User: The target is a DUF1499 domain-containing protein from Bacillota: MSKYNFKVNITPNKAFSLVKNSQSADLVHEEFFELENGVCTGTLVYEKYYMRTSNRAALVVIIDNIKGYTDVRAIATGSSEGWLFKFDWGAADNFAASIEKILKEYII
The starting binder is an antibody Fv: VH: QVQLVQSGAEVKKPGASVKVSCKASGYNFTFHYMHWVRQAPGQGLEWMGYINADTGKTKYHQNFKDRVTMTRDTSISTAYMELSRLRSDDTAVYYCARLPPEFPGLSGFAYWGQGTTVTVSS VL: DIVMSQSPSSLSASVGDRVTITCKSSQSIYYIFRGKNALAWYQQKPGKSPKLLIYWADKLESGVPDRFSGSGSGTDFTLTISSLQPEDFATYYCQQYLLLYTFGQGTKLEIK

The predicted pose of the binder on its target:
């Protein structure tokens, strides 16, 4: 499991939109809830299949300002279905790290 | 560096509408909500509502819900507050305000416009 | 709405005095996910916009002199000026930001 956790100086709405517009993996789930006072939470779930190694990775991106600041959590995990292949945790790490790259200029 | 510059004073008759502008600079306009707060002469502060500058979605205080419209034009980094069916008790200074960047959901208002005086008189 | 009640409505004091202003909310404004009370204090001088002094009940905004401090919990909050300066004569407002936004009616601080 690979995890990246960081703060950004933009709203969760904006961070959510930037990730959606820039991440090219298959989007399999999205949700966004806005509460009072601009408090909101959003979740994006991506999936990527690595045909060569028969690996399947999922990336969960959670963006909320429940604590008052915009917090971004990118969590990648997956499995291998091939008998001769182990799961490539380097690829999972790159998958999660891509979220940090997308939001790089807003990190505080 | 963050600046909120509002349009000039307005004098209106009862029943008219007023539209106040707030031009933002020193930050990326679509990254933050814009709030509107008013202050009648000799009185306290009254929160009116906010707009999400990115999506255009609004939340209005119940007292203004049927008379206020908040909009924005992202191409010129400008928010607008329009109040219709004006009454004499709408005479006030109207402010735009923004939260600090560290706390975009829950905090006090760190940045304020200079205020726009709206006078409603017959 | 959460009602914010300030006292006193006005106050006369001299330079160098310790001044306290109180603010009471109609219900708790404690935000459990932050572990803090969602309360701000503002200073406003005639003809000027409000200036944020304190947020999260006791956190000093950048550039605000440390003679200003905030305290309190639950529903009862206090702004303290430890040694009053000539530039501190103004109106002070508390404000909750837990459920939308409401301001206290203000406390006018005047020179004696």
Where do they meet?

Expert: Mostly at target loops. The heavy chain covers the region around Thr11 and Lys14, while both chains reach the Asn37 turn and the loop from Ile66 to Tyr69. Unprefixed residues are the target's; H: and L: mark the binder's heavy and light chains, each numbered sequentially. All structures, and all verdicts on whether binding rises, falls or holds, are computed rather than measured. Each design modifies the best so far, called the parent.

User: How should L:Arg34Ser/L:Tyr101Ser be ranked against the starting design?

Expert: Below it in predicted binding. L:Arg34 and L:Tyr101 pack against Lys67 and Asn37, respectively, and hydrogen-bond to their backbones. Serines are probably too short to do this, though the variant yields no reliable structure.

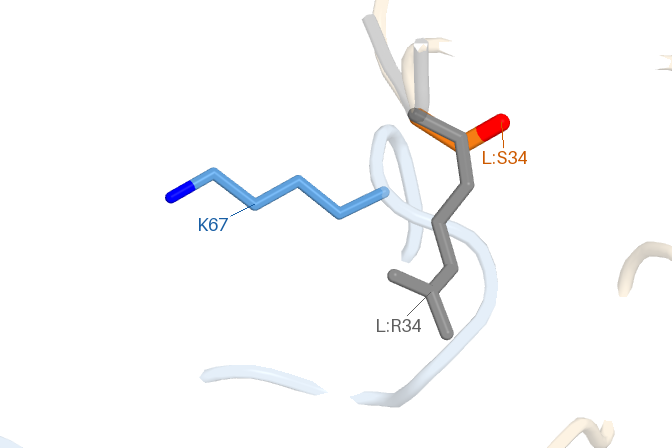
L:Arg34Ser beside Lys67, with the old side chain gray, the new one orange and the target blue. Each close-up shows one of several predicted models, with close polar atoms joined by dashes; the discussion ignores those that don't recur across predictions.

User: Does H:Pro104Thr compromise binding?

Expert: No, it is a large predicted improvement and becomes the parent. In CDR-H3, proline rests against Tyr69. Threonine instead packs against Thr11 and hydrogen-bonds to Asn65 and Thr70, while its backbone bonds to Asn65 and Gly68. Its hydroxyl and backbone NH, both absent in proline, likely suit this polar site. Elsewhere, Glu34 trades a hydrogen bond with H:Tyr33 for a salt bridge with H:Lys57.

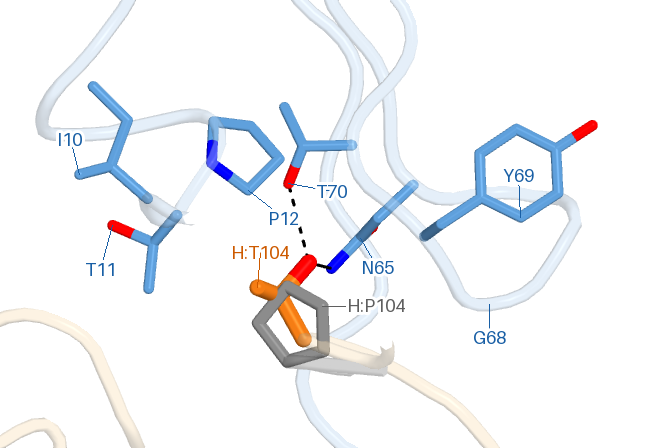
H:Pro104Thr among Thr11, Asn65, Gly68, Tyr69 and Thr70.

User: Is H:Thr55Ser/H:Thr104Pro an upgrade?

Expert: No, a steep predicted downgrade, with no trustworthy pose. H:Thr55 touches Asn13 in the parent, but the likelier cost is the return of proline, which cannot reproduce threonine's hydrogen-bond network.

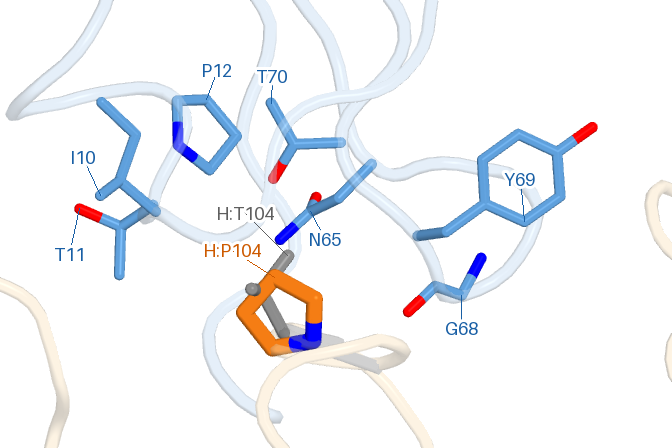
H:Thr104Pro near Thr11, Asn65 and Thr70.

User: Characterise the effect of H:Phe103Tyr/L:Leu100Gly.

Expert: Favourable: modelled binding improves, and both substitutions carry forward. The H:103 ring still lies against Gly68, and the L:100 backbone still bonds to Asn37. Neighbouring L:Leu99 gains contact with Glu36, perhaps because glycine lets CDR-L3 relax, but neither substitution can be credited alone.

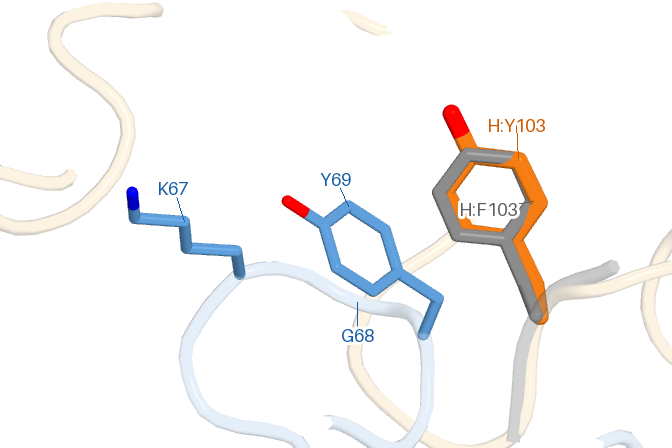
H:Phe103Tyr beside Lys67, Gly68 and Tyr69.

User: How does H:Thr30Gln/H:Leu106Tyr/L:Leu99Glu alter recognition?

Expert: Predicted recognition worsens sharply. H:Tyr106 keeps leucine's contacts with Asn37 and Val39, but H:Gln30 loses a faint touch on Lys14, and H:Phe31 and H:Asp54 stop packing against that lysine. L:Glu99 leaves Glu36 and only grazes Asn37, possibly because the two glutamates repel.

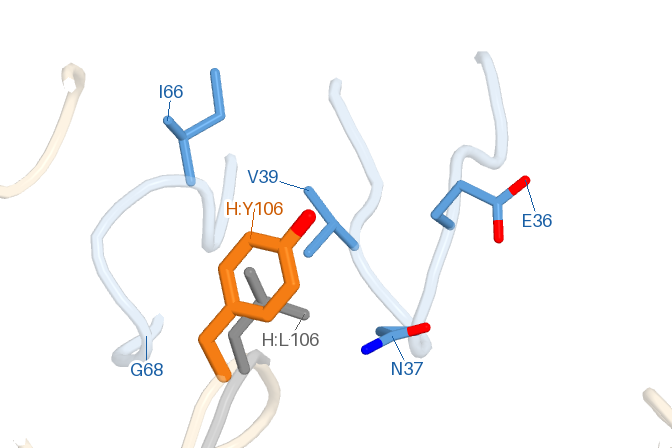
H:Leu106Tyr near Asn37 and Val39.

User: Where does H:Thr104Asn rank against the parent?

Expert: About level in predicted binding, so threonine stays. Asparagine preserves the Thr11 contact and hydrogen bonds to Asn65, Gly68 and Thr70, adding one to the Ile10 backbone. H:Glu102 also gains a salt bridge with Lys7. Either compact polar side chain seems to serve, and the extra contacts bring no clear benefit.

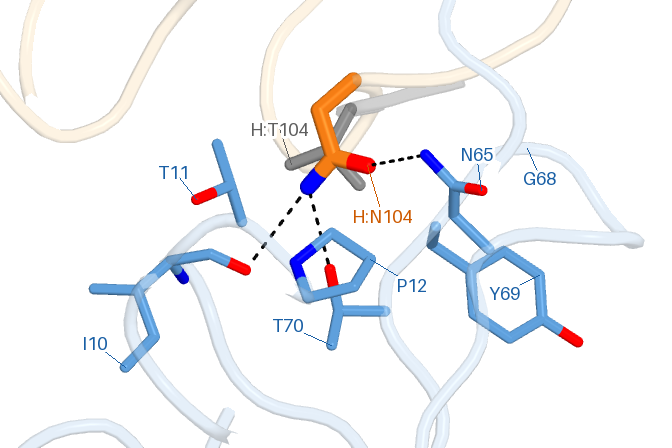
H:Thr104Asn among Ile10, Asn65, Gly68 and Thr70.

User: Does H:Thr104Ala/L:Tyr31Phe/L:Gly100Leu compromise binding?

Expert: Yes, severely, according to the prediction, which offers no dependable pose. The design removes the H:Thr104 hydroxyl and the L:Tyr31 hydroxyl that bonds to the Ile66 backbone, and restores leucine beside Asn37. Lost hydrogen bonds are a plausible cause.

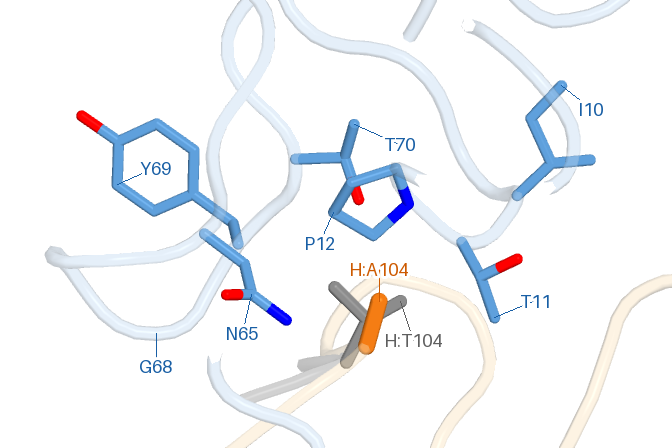
H:Thr104Ala near Thr11, Asn65 and Thr70.

User: Is H:Gly105Asn/L:Tyr101Ser an upgrade?

Expert: No, a major computed downgrade. H:Asn105 exchanges glycine's backbone bond to Gly68 for bonds to Asn65 and packing against Gly38, Asn65 and Gly68. L:Ser101 loses tyrosine's hold on Asn37. The new contacts apparently fail to compensate, though either substitution could be responsible.

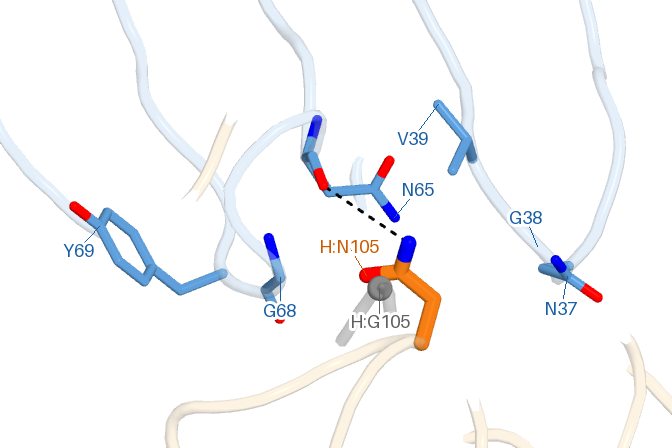
H:Gly105Asn among Gly38, Asn65 and Gly68.

User: What is the effect of H:Ser107Asn/L:Phe33Ile/L:Lys36Glu?

Expert: Favourable: predicted binding improves, making this the parent. L:Ile33 sits against Ile66 as phenylalanine does, and L:Arg34 regains packing against Lys67. Neither H:107 nor L:36 contacts the target consistently, before or after. Less positive charge on CDR-L1 might suit Lys67, but the contacts do not settle the cause.

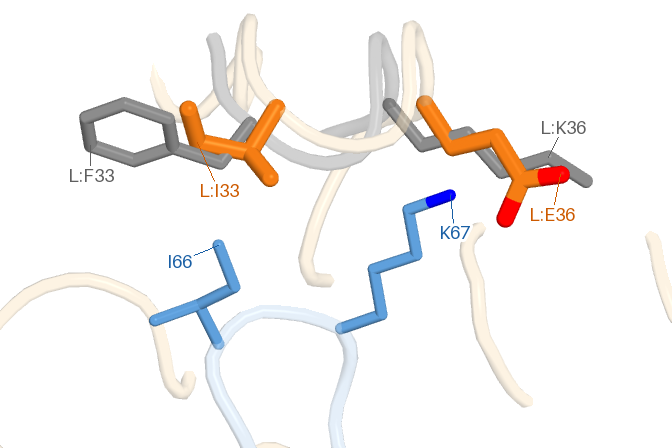
L:Phe33Ile/L:Lys36Glu with Ile66 and Lys67.

User: How does H:Tyr103Phe/H:Thr104Pro change recognition?

Expert: It is predicted to become far worse, and the binder cannot be placed with confidence. Both rings pack against Gly68 in earlier designs, so suspicion falls mainly on proline disrupting the bonds to Asn65, Gly68 and Thr70.

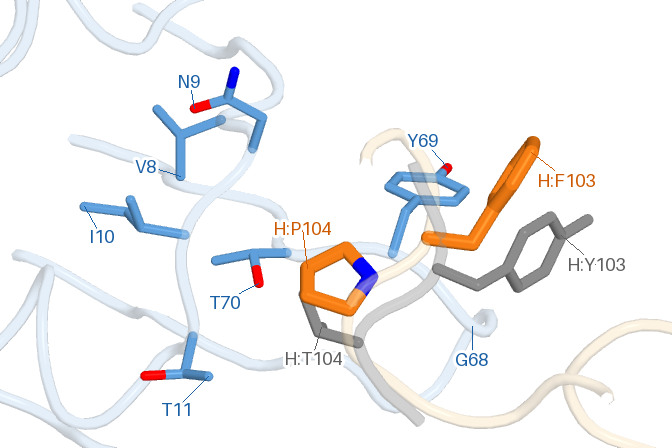
H:Tyr103Phe/H:Thr104Pro near Thr11, Gly68 and Thr70.

User: How should H:Tyr33Phe/H:Thr104Ala/L:Tyr101Asp be ranked?

Expert: Far below the parent in computed binding. The replaced side chains hydrogen-bond to Gly38 (H:Tyr33), Asn65 and Thr70 (H:Thr104), and Asn37 (L:Tyr101). Removing them together probably loosens several anchors, though no reliable structure confirms it.

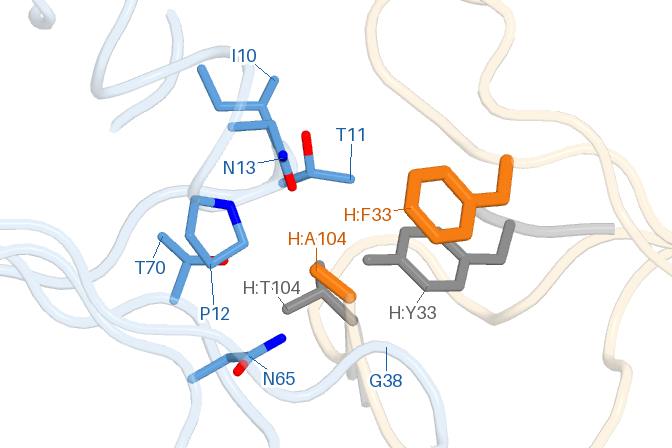
H:Tyr33Phe/H:Thr104Ala with Thr11, Gly38, Asn65 and Thr70.

User: Does H:Asn52Asp/L:Leu98Tyr/L:Tyr101Trp compromise binding?

Expert: No, it roughly matches the parent in prediction, and the parent is kept. H:52 and L:98 only brush the target in either form. L:Trp101 loses tyrosine's hydrogen bond yet still packs against Asn37, suggesting that an aromatic ring matters more here than the hydroxyl.

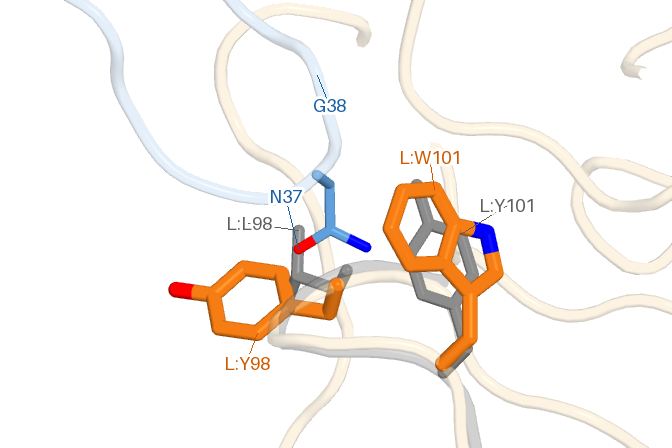
L:Leu98Tyr/L:Tyr101Trp beside Asn37 and Gly38.

User: Is H:Asn52Phe/H:Leu106Phe/L:Tyr31Trp an upgrade?

Expert: No, expected binding is much poorer. In the parent, H:Asn52 skims Thr11 and Asn13, H:Leu106 fits against Asn37 and Val39, and L:Tyr31 bonds to Ile66. Every replacement is bulkier, so crowding is plausible, but the pose is too uncertain to tell.

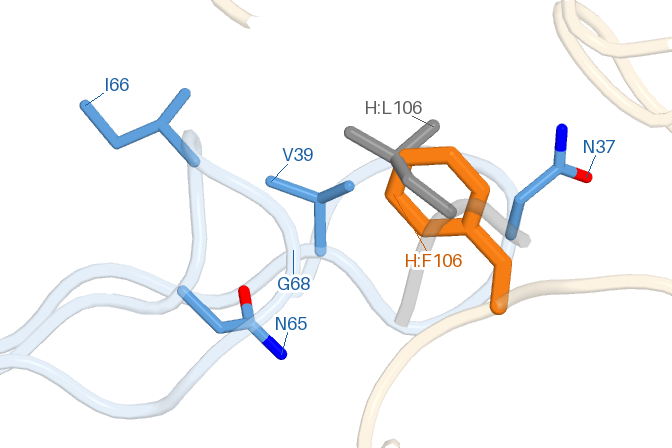
H:Leu106Phe near Asn37, Val39 and Ile66.

User: Characterise H:Thr104Gly/L:Arg34Leu.

Expert: Strongly unfavourable for predicted binding. H:Gly104 loses threonine's hydrogen bonds and merely grazes Asn65 and Gly68, and the neighbouring bond from H:Gly105 to Gly68 disappears too. L:Leu34 still lies against Lys67, but its nonpolar side chain cannot bond to that backbone.

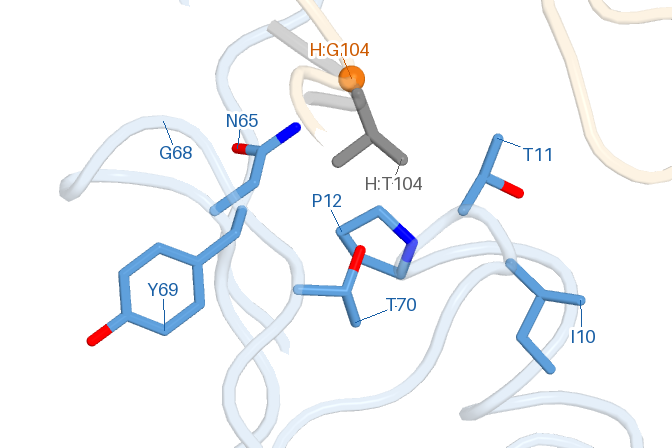
H:Thr104Gly among Asn65, Gly68 and Thr70.

User: What does H:Glu102Tyr/H:Thr104Glu do to recognition?

Expert: Modelled recognition worsens greatly. H:Tyr102 keeps the Ile108 contact and adds Asn9, but H:Glu104 makes only glancing contact with Thr11, Asn65 and Gly68, and H:Gly105 again loses its bond. Glutamate's length or charge may not suit the space threonine fills.

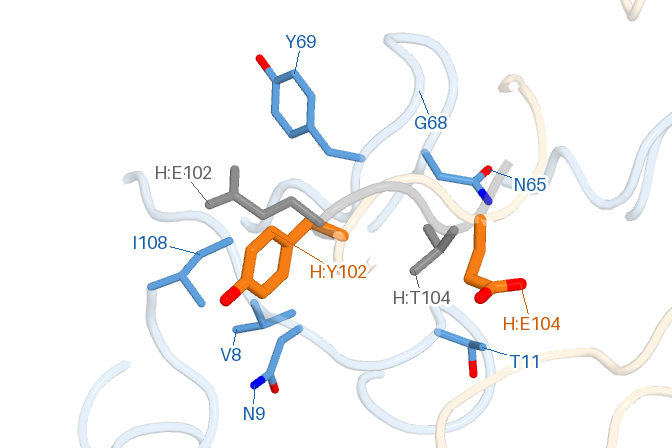
H:Glu102Tyr/H:Thr104Glu with Asn9, Thr11, Asn65 and Ile108.

User: Where does L:Ile33Leu/L:Gly100Asn/L:Tyr101Val rank?

Expert: Far below the parent in predicted binding. L:Leu33 maintains the Ile66 contact and L:Asn100 the backbone bond to Asn37, whereas L:Val101 no longer engages the target steadily. The missing ring is the most visible loss, although replacing glycine could also matter.

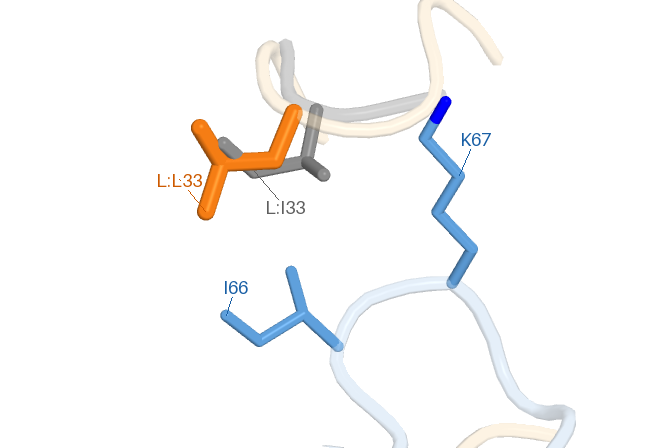
L:Ile33Leu beside Ile66 and Lys67.

User: Does H:Lys57Tyr/L:Tyr31Lys compromise binding?

Expert: Yes, the predicted loss is large. H:Tyr57 still touches Glu34 but cannot form lysine's salt bridge. L:Lys31 gives up tyrosine's packing and hydrogen bond, scarcely reaching Ile66. Either loss could explain the result.

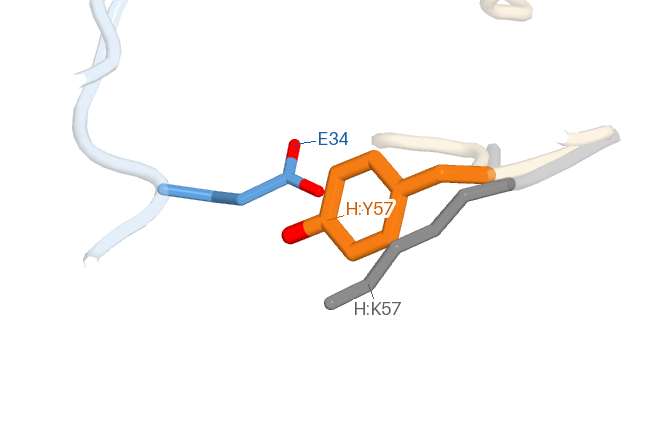
H:Lys57Tyr beside Glu34.

User: Which design is best overall?

Expert: The one combining H:Phe103Tyr/H:Pro104Thr/H:Ser107Asn with L:Phe33Ile/L:Lys36Glu/L:Leu100Gly: VH: QVQLVQSGAEVKKPGASVKVSCKASGYNFTFHYMHWVRQAPGQGLEWMGYINADTGKTKYHQNFKDRVTMTRDTSISTAYMELSRLRSDDTAVYYCARLPPEYTGLNGFAYWGQGTTVTVSS VL: DIVMSQSPSSLSASVGDRVTITCKSSQSIYYIIRGENALAWYQQKPGKSPKLLIYWADKLESGVPDRFSGSGSGTDFTLTISSLQPEDFATYYCQQYLLGYTFGQGTKLEIK
It is predicted to bind far better than the start, with a confidently modelled interface.

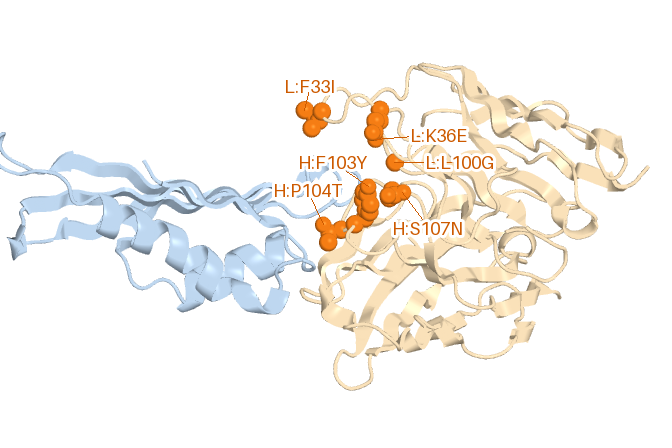
The final complex, with the target pale blue, the binder pale orange and side chains that differ from the start as orange spheres.

User: What does this target want from a binder?

Expert: The predictions most clearly favour a compact, uncharged hydrogen-bonding residue at H:104, threonine or asparagine, engaging Asn65, Gly68 and Thr70. This is the only position changed on its own, so the other preferences are more tentative.

Around Asn37, they favour an aromatic ring at L:101, leucine at H:106, and tyrosine at H:33 bonding to Gly38. Along Ile66 to Gly68, the best design has L:Tyr31, L:Arg34 and H:Gly105 bonding to the target backbone, with hydrophobic packing from L:33 and a ring at H:103. H:Phe31 covers Ile10 and Tyr106, while H:Lys57 and H:Asp54 complement the charges of Glu34 and Lys14.

They discourage proline, alanine, glycine or glutamate at H:104, small side chains at L:101 and, less certainly, aromatic bulk at H:106 or an acid at L:99 near Glu36.